Target, the sulfur reduction protein DsrE from Thermodesulfobacteriota: MEKQKLLFILSKGFEKSGGATRAMQFASIAAQTGNHVEVFLIDDAIHWAQIGMAEGIRSSTGEHLKDLLDDLIVHKSPIHVCKACADKRLISPDDLIEGAKISSGADLVKMMVDPEYKVFTF
Starting binder, a nanobody: QVQLQESGGGLVQAGSSLRLACAATGSVGYIYNMGWYRQAPGKQRGMVAIIPRIGLTFYADSVKGRFTISRDNAKNTVYLQMNSLKPEDTATYYCHAMASPRRGLKSDVKSYWGQGTQVTVSS

Computed backbone of the complex, before any changes:
Amino acid sequence: MEKQKLLFILSKGFEKSGGATRAMQFASIAAQTGNHVEVFLIDDAIHWAQIGMAEGIRSSTGEHLKDLLDDLIVHKSPIHVCKACADKRLISPDDLIEGAKISSGADLVKMMVDPEYKVFTF
Amino acid sequence: QVQLQESGGGLVQAGSSLRLACAATGSVGYIYNMGWYRQAPGKQRGMVAIIPRIGLTFYADSVKGRFTISRDNAKNTVYLQMNSLKPEDTATYYCHAMASPRRGLKSDVKSYWGQGTQVTVSS
């Protein structure tokens, strides 16, 4: 299969944890099959990258959000946390899991306008 | 290293309240969050409530509106106030913490669990 560049934008927090887990599962599968995957967390979804938060989230079919994040990290798939969203919530880089980083809206838009990226919102 | 000690479990009738407490002791360092999980026989351990050091508290849908998690910063203690208890709340309740020796030492972040306290709600 041809390798693709995929950008996953997640915006939902704990009220939609099943959907967030499913989106992360698809991102993990894409990375496992050799694609370049970027995950960008905005709004309440930034909490998925906050240390200790994903440990408690398991889908109805048994997928564990923490395990999916770890898999993305093993595959070197960048996990971006929106700077403005983190600042509003007083979350610093020190509060984020290893492998996640603070990124700007400009970083996101650069990928969104790049025709090589397939962009998915969840 | 962190030791977690739960207390406050017991046998109560449906509709009653209980308050669980969990104290973190030892070389505590920096605690990123504390929380409560529960496991009934034959079920997976599931999240009940998480109180992060920074940000909003979170609850499982099944307990939202009935349970309240809180913390006492001076005592490194978290509490779970459980109101309107139902038979389906019957489980072993485990305290959980994520901590490291210092804030930002992410490779040293570890998960710590208490021994568990039994909550039994009779109909």

Where does the nanobody sit? It covers a patch of target loops and helix ends. Around the target's F14, H47, I51, M53 and L90 the surface offers greasy contacts, while the target's D94, D95 and E98 make one edge acidic. Binder loops CDR1, CDR2 and CDR3 do most of the work, helped by framework residues. Binder numbering simply counts along the chain, not by an antibody scheme. Both the structures and the binding verdicts below are computed; no laboratory measurement stands behind any of them.

## Round 1: positions 32, 33, 54 and 103

Q: The starting design is the first incumbent. In it, Y32 (CDR1) packs on the target's I51, and N33 hydrogen-bonds to the backbone of I51 and G52. I54 (CDR2) packs on L90 and makes a backbone hydrogen bond to Q50. R103 (CDR3) bridges to D95 and bonds to S92. What do Y32->F + N33->D + I54->L + R103->Y do together?

A: The set is predicted to impair binding severely, so the incumbent stays. No confident placement emerges, so there are no new contacts to read. One likely factor is charge: R103->Y removes a positive group facing acids, and N33->D adds a negative one.

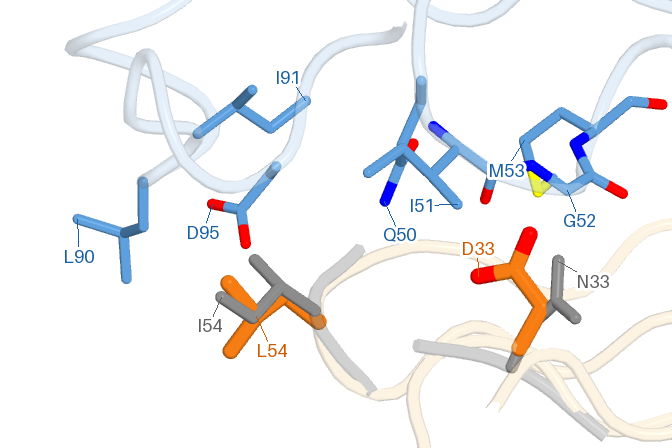
I54->L and N33->D laid onto the earlier design's pose, near the target's Q50, I51, G52, M53, L90, I91 and D95, with old side chains gray, new ones orange and target residues blue. Here and below, any dashes link polar atoms that lie close in one sampled model; a bond that most other predictions lack is treated as absent in the text.

## Round 2: positions 56 and 107

Q: L56 (CDR2) has no steady target contact, and S107 (CDR3) only grazes the target's E98. What should we expect from L56->G + S107->R?

A: This pair is predicted to improve binding and becomes the incumbent. R107 now forms a salt bridge with E98, while G56 still touches nothing steadily. Some contacts made by Y37, M47 and M98 disappear. Opposite charges probably help at 107, though the pair was not separated.

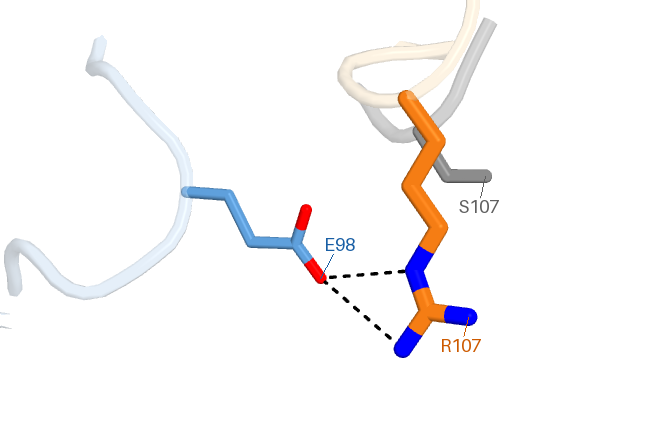
S107->R beside the target's E98.

## Round 3: positions 55 and 58

Q: G55 (CDR2) lightly brushes the target's H47 and R89. Nearby F58 packs on F14, H47 and M53. Is there room for larger rings, with G55->Y + F58->W?

A: Affinity is expected to fall sharply, and the incumbent remains. Yet Y55 packs on H47 and R89, and W58 keeps all three of F58's partners. The only listed loss is I50's packing on F14. The contacts do not account for so large a drop; added bulk may strain the fit.

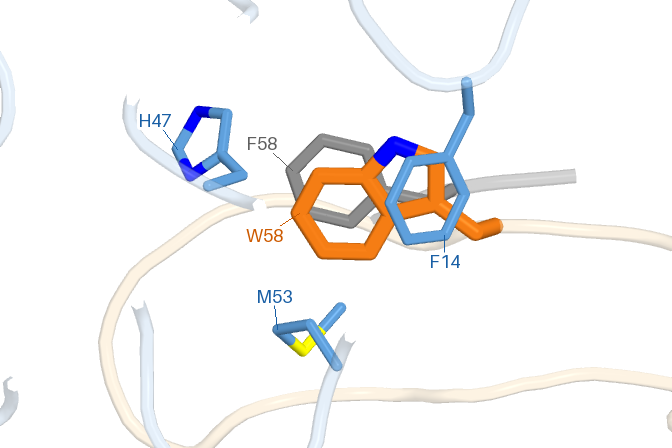
F58->W among the target's F14, H47 and M53.

## Round 4: positions 32 and 109

Q: Two binder residues, Y32 (CDR1) and V109 (CDR3), both pack on the target's I51. How much does that greasy contact matter if we make Y32->D + V109->T?

A: The double substitution is predicted to weaken binding greatly, and is dropped. D32 and T109 merely graze I51, and the pose shifts. N33 loses its bond to G52, and R103 loses contacts with S92 and D94. Placing polar groups, one of them charged, against an oily isoleucine is the probable trouble.

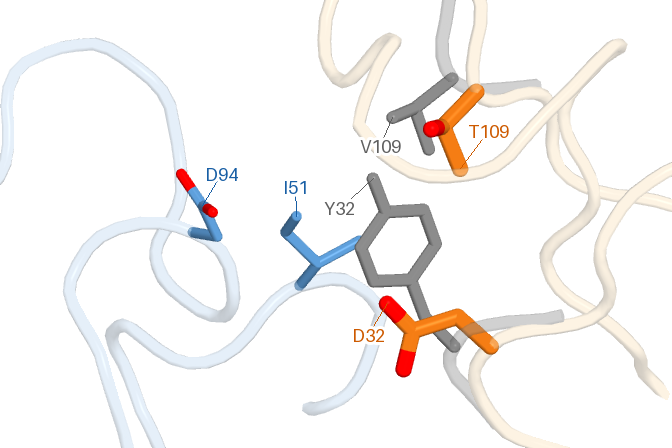
Y32->D and V109->T near the target's I51 and D94.

## Round 5: positions 33 and 54

Q: N33 hydrogen-bonds to the backbone of the target's I51 and G52, and I54 packs on L90 while its own backbone bonds to Q50. Can both side chains be trimmed, by N33->S + I54->A?

A: Binding is predicted to improve, and the trimmed version is the new incumbent. S33 touches I51 and G52 only lightly. A54 gives up L90 but keeps the bond to Q50, as a backbone bond can when a side chain shrinks. Y37, P52 and M98 gain contacts, while R103 loses its salt bridge with D95. This exchange does not clearly explain the gain; a smaller residue may simply let the loop settle better.

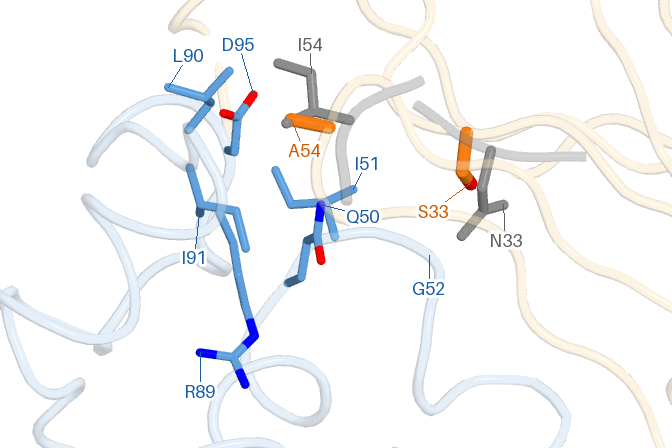
I54->A and N33->S near the target's Q50, I51, G52, R89, L90, I91 and D95.

## Round 6: positions 32 and 58

Q: Y32 still packs on the target's I51, and F58 on F14, H47 and M53. What happens with Y32->T + F58->R?

A: The change is expected to reduce affinity severely, so the incumbent holds. T32 still packs on I51. R58 reaches F14, M53 and I57 and hydrogen-bonds to S17, but leaves H47. R103 also loses its bond to S92. A charged chain is probably a poor stand-in for a ring in this largely greasy spot, though T32 may share the blame.

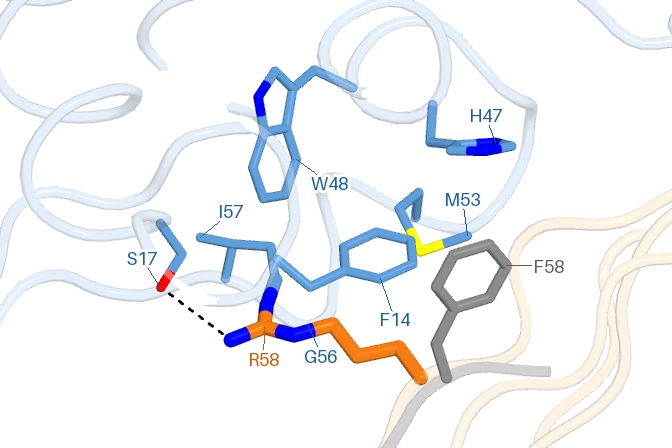
F58->R among the target's F14, S17, H47, W48, M53, G56 and I57.

## Round 7: positions 33, 50, 104 and 108

Q: S33 lightly touches the target's I51 and G52, I50 (CDR2) packs on F14 and M53, and G104 (CDR3) brushes D94. D108 has no steady contact. What follows from S33->N + I50->Q + G104->R + D108->S, which restores the original residue at 33?

A: The foursome is predicted to strengthen binding and takes over as the incumbent. N33 regains a hydrogen bond to the backbone of I51, Q50 bonds to the backbone of M53 while still packing on it, and R104 forms a salt bridge with D94. Framework residues Y37, Q44 and R45 gain contacts with E55 or R58, while some bonds from Y37 and R103 go. New polar and charged pairings plausibly help, but no single substitution earns the credit.

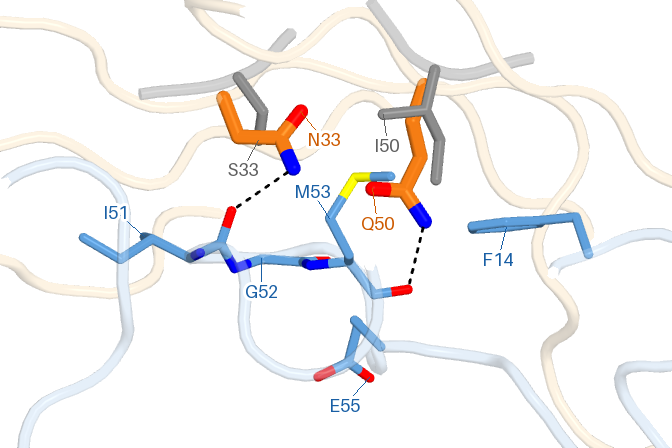
I50->Q and S33->N near the target's F14, I51, G52, M53 and E55.

## Round 8: positions 53, 59, 106 and 107

Q: In the incumbent, R53 (CDR2) bridges to the target's D95. K106 (CDR3) packs on I51 and D94 and hydrogen-bonds to the backbone of P93 and L96. Y59 grazes F14, and R107 now only grazes E98. What do R53->L + Y59->L + K106->G + R107->K cost or gain?

A: They are predicted to impair binding drastically, and are set aside. No trustworthy pose remains to show new contacts. Losing positive charge at 53 and 106, opposite target acids, is a reasonable suspect.

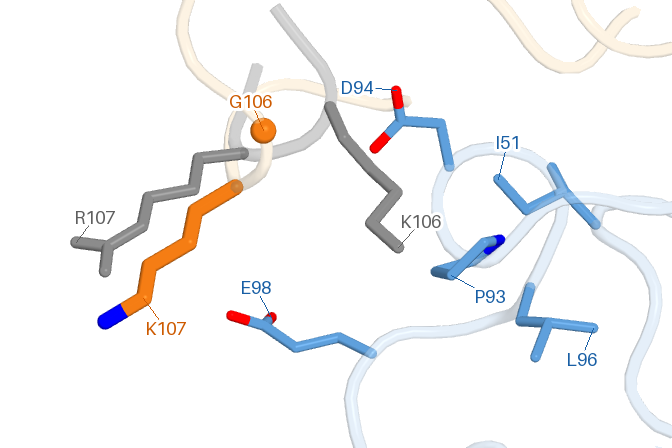
K106->G and R107->K near the target's I51, P93, D94, L96 and E98.

## Round 9: positions 50, 54, 96 and 106

Q: Q50 bonds to and packs on the target's M53, A54's backbone bonds to Q50 of the target, H96 (CDR3) packs on E55, and K106 holds the D94 region. Will Q50->T + A54->L + H96->Y + K106->D be tolerated?

A: Affinity is expected to collapse, leaving the incumbent in place. Again the model gives no dependable pose. K106->D puts a negative charge where the target is already acidic, so repulsion may contribute.

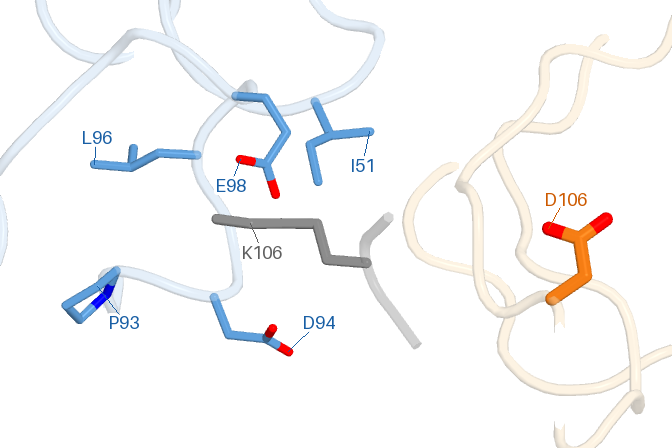
K106->D laid onto the earlier design's pose, near the target's I51, P93, D94, L96 and E98.

## Round 10: positions 53 and 98

Q: R53 bridges to the target's D95, and M98 (CDR3) packs on I51 and G52. Are gentler replacements, R53->S + M98->L, enough?

A: The pair is predicted to weaken binding, though not as drastically as the previous one, and is not kept. S53 still hydrogen-bonds to D95, and L98 packs on the same two residues. Y32 and R104 even gain links to D94 and D95, respectively, but Y37, Q44 and R45 lose contacts with E55 or R58. Serine's lack of charge at 53 may matter.

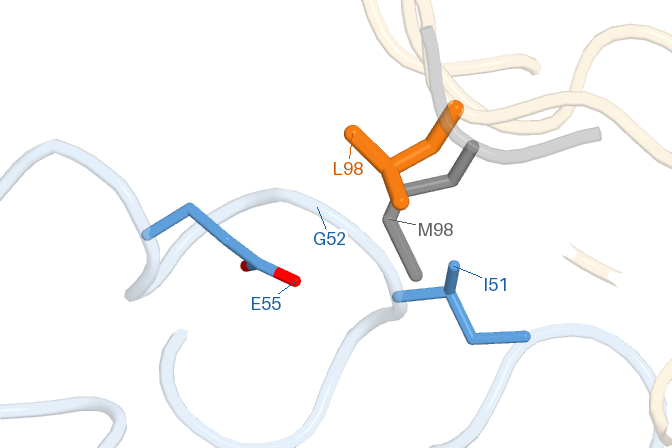
M98->L near the target's I51, G52 and E55.

## Round 11: positions 33, 53, 55 and 59

Q: N33 bonds to I51's backbone and packs on the target's G52, R53 bridges to D95, G55 brushes H47 and R89, and Y59 grazes F14. What becomes of them with N33->L + R53->P + G55->A + Y59->V?

A: Binding is predicted to be greatly impaired, so the incumbent stays. L33 packs on G52 and M53 without the hydrogen bond, and the other three new residues have no steady contact. The pose shifts, and the framework contacts with E55 and R58 go. Nonpolar side chains cannot replace the lost polar and charged links.

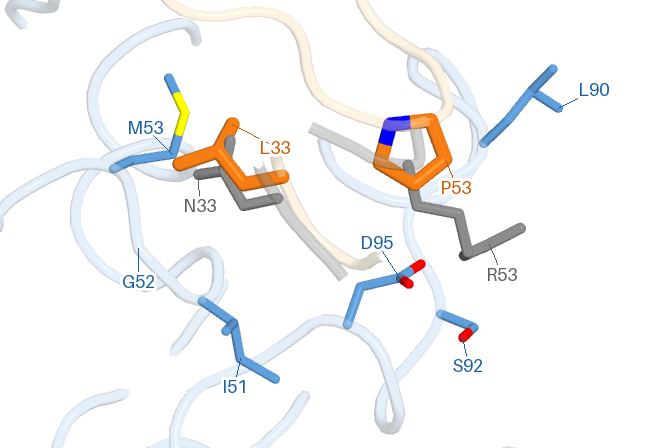
N33->L and R53->P near the target's I51, G52, M53, L90, S92 and D95.

## Round 12: positions 32, 58, 59 and 106

Q: Y32 packs on the target's I51, F58 on F14, H47 and M53, and K106 holds I51, D94, P93 and L96. Y59 only grazes F14. How does Y32->H + F58->I + Y59->D + K106->R fare?

A: It is expected to reduce affinity severely, and goes no further. Surprisingly, H32, I58 and R106 keep their predecessors' partners; only D59 loses its slight touch. A54, G55 and R103 gain contacts, while Y37, R45 and M47 lose some. The contacts leave the size of the fall unexplained.

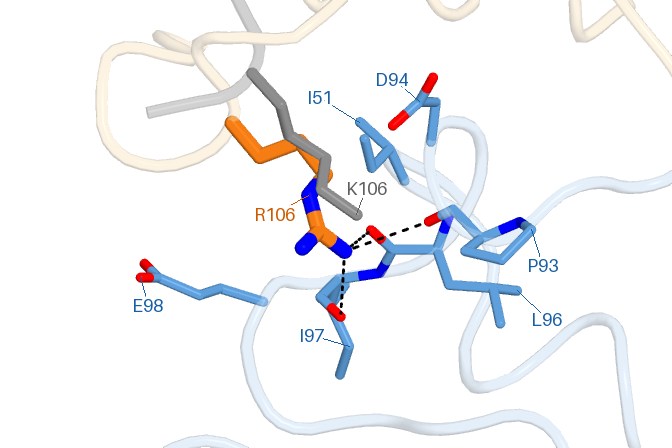
K106->R near the target's I51, P93, D94, L96, I97 and E98.

## Round 13: positions 50 and 55

Q: Q50 hydrogen-bonds to the backbone of the target's M53 and packs on it, while G55 skims H47 and R89. Does Q50->Y + G55->K suit this surface?

A: The two are predicted to weaken binding heavily, so the incumbent survives. Y50 still packs on M53 but loses the hydrogen bond, and K55 just grazes L90. Contacts from Y37, R45 and M47 vanish too. The missing bond at 50 may be part of the cause.

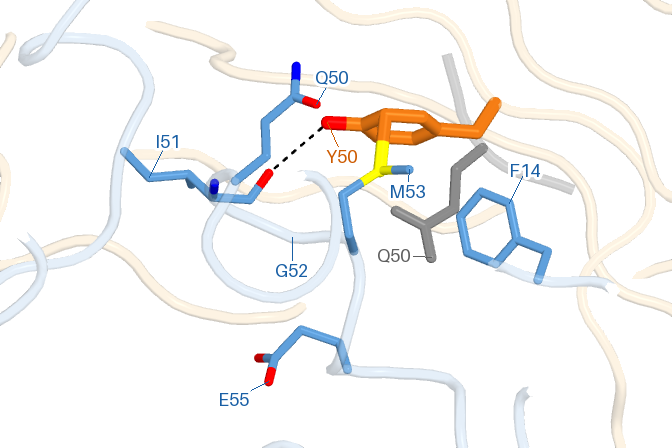
Q50->Y near the target's F14, Q50, I51, G52, M53 and E55.

## Round 14: positions 32, 33, 104 and 106

Q: Y32 and N33 hold the target's I51 and G52, R104 bridges to D94, and K106 sits beside that same acid. What do Y32->L + N33->Y + R104->N + K106->R change?

A: Binding is predicted to be badly impaired, and the set is rejected. With no reliable pose, new contacts cannot be named. Asparagine at 104 carries no charge to pair with D94, which may be one cause among several.

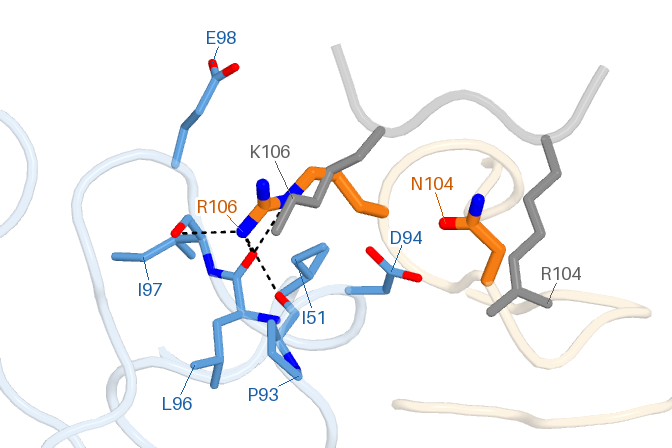
K106->R and R104->N near the target's I51, P93, D94, L96, I97 and E98.

## Round 15: positions 50, 54, 104 and 106

Q: Q50 bonds to M53's backbone, A54's backbone bonds to the target's Q50, R104 bridges to D94, and K106 grips the same stretch. What is the net effect of Q50->I + A54->G + R104->G + K106->R?

A: A large loss of affinity is expected, and the incumbent stands. R106 keeps K106's contacts and adds a salt bridge with E98, and R103 regains S92 and D95. But I50 only packs on M53, G54 loses its contact, and G104 barely reaches D94. Gains in charge pairing evidently do not offset the rest, perhaps including the polar links lost at 50 and 104.

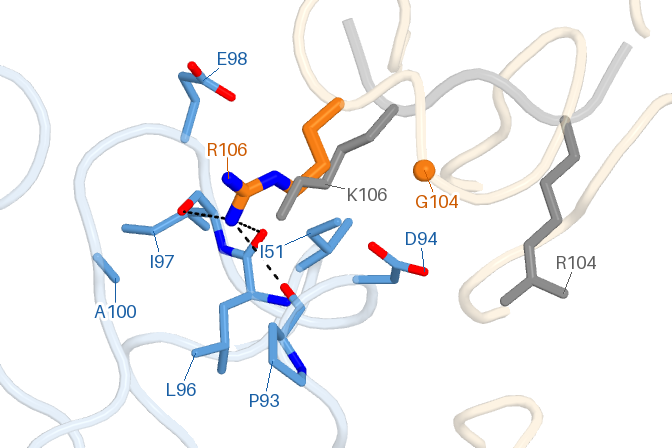
K106->R and R104->G near the target's I51, P93, D94, L96, I97, E98 and A100.

## Round 16: positions 53 and 58

Q: R53 bridges to the target's D95, and F58 packs on F14, H47 and M53. What if both shrink, with R53->H + F58->G?

A: The result is predicted to impair binding, clearly but not drastically, and is not adopted. H53 has no steady contact and G58 barely meets F14. N33, Y37 and A54 pick up new contacts, while other links from N33, Y37 and Q44 are lost. Glycine has no side chain to fill the space phenylalanine occupied.

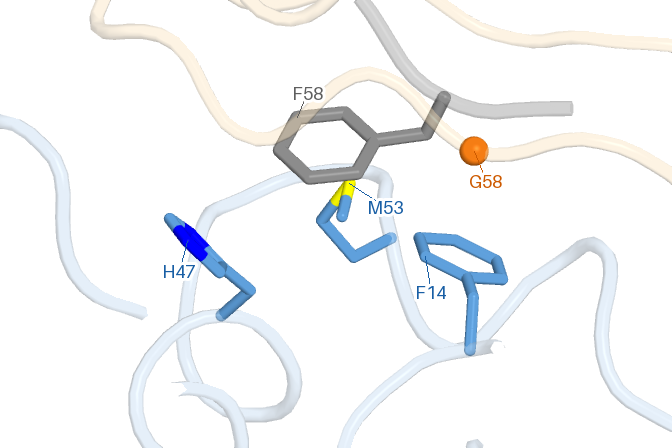
F58->G among the target's F14, H47 and M53.

## Round 17: positions 50 and 58

Q: Q50 bonds to and packs on the target's M53, and F58 packs on F14, H47 and M53. What does Q50->I + F58->Y bring, given that tyrosine is phenylalanine plus a hydroxyl?

A: It is predicted to weaken binding greatly, so the incumbent remains. Y58 keeps every partner and adds a hydrogen bond to H47, whereas I50 packs on M53 without its bond. Y37, Q44 and R45 also lose contacts. Isoleucine's inability to make that polar link may weigh more than the hydroxyl's gain.

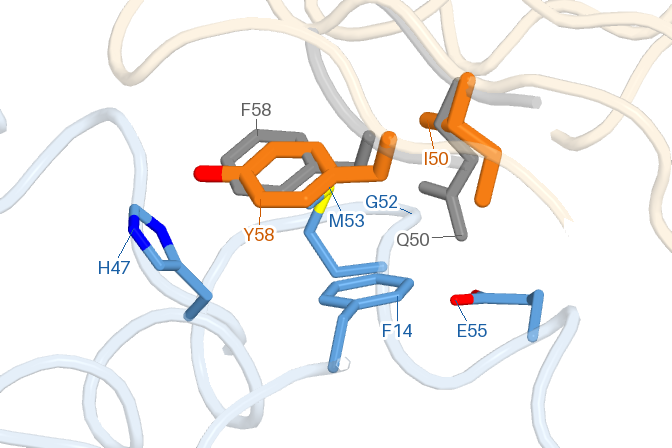
F58->Y and Q50->I near the target's F14, H47, G52, M53 and E55.

## What this target wants

The best design is the one adopted in round 7, predicted to bind far more strongly than the start: QVQLQESGGGLVQAGSSLRLACAATGSVGYIYNMGWYRQAPGKQRGMVAQIPRAGGTFYADSVKGRFTISRDNAKNTVYLQMNSLKPEDTATYYCHAMASPRRRLKRSVKSYWGQGTQVTVSS

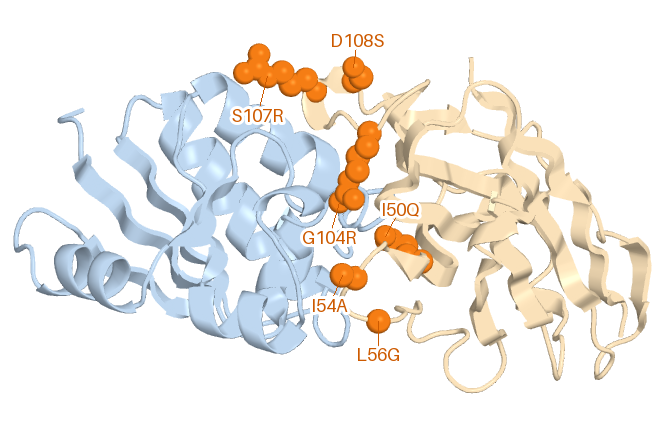
The whole final complex, target pale blue and binder pale orange, with side chains that differ from the start shown as orange spheres.

Q: What should a binder bring to this site?

A: The predictions favor positive charge facing the target's acidic edge: arginine at 53 and 104, and lysine at 106, near D94 and D95. Arginine at 106 keeps the contacts where a pose is available, but it was tried only within losing sets, so it remains unsettled. Arginine at 107 arrived with a gain, though its bridge to E98 does not persist in the final model.

Against I51, G52 and M53, the predictions favor tyrosine at 32, asparagine at 33 and glutamine at 50. Serine at 33 also appeared in an improved design, so asparagine is not strictly required. At 58, phenylalanine outlasts tryptophan, arginine, isoleucine, glycine and tyrosine, though always alongside other substitutions. Small residues look suitable at 54, where alanine came in with a gain, and at 55, where glycine was never bettered.

What to avoid? Acids facing D94 and D95, charge pressed against I51, and the loss of polar links at 50. Be wary, too, of counting contacts: several variants keep or add them and are still predicted to bind much worse. Because every round combined substitutions, these are leanings to test one at a time.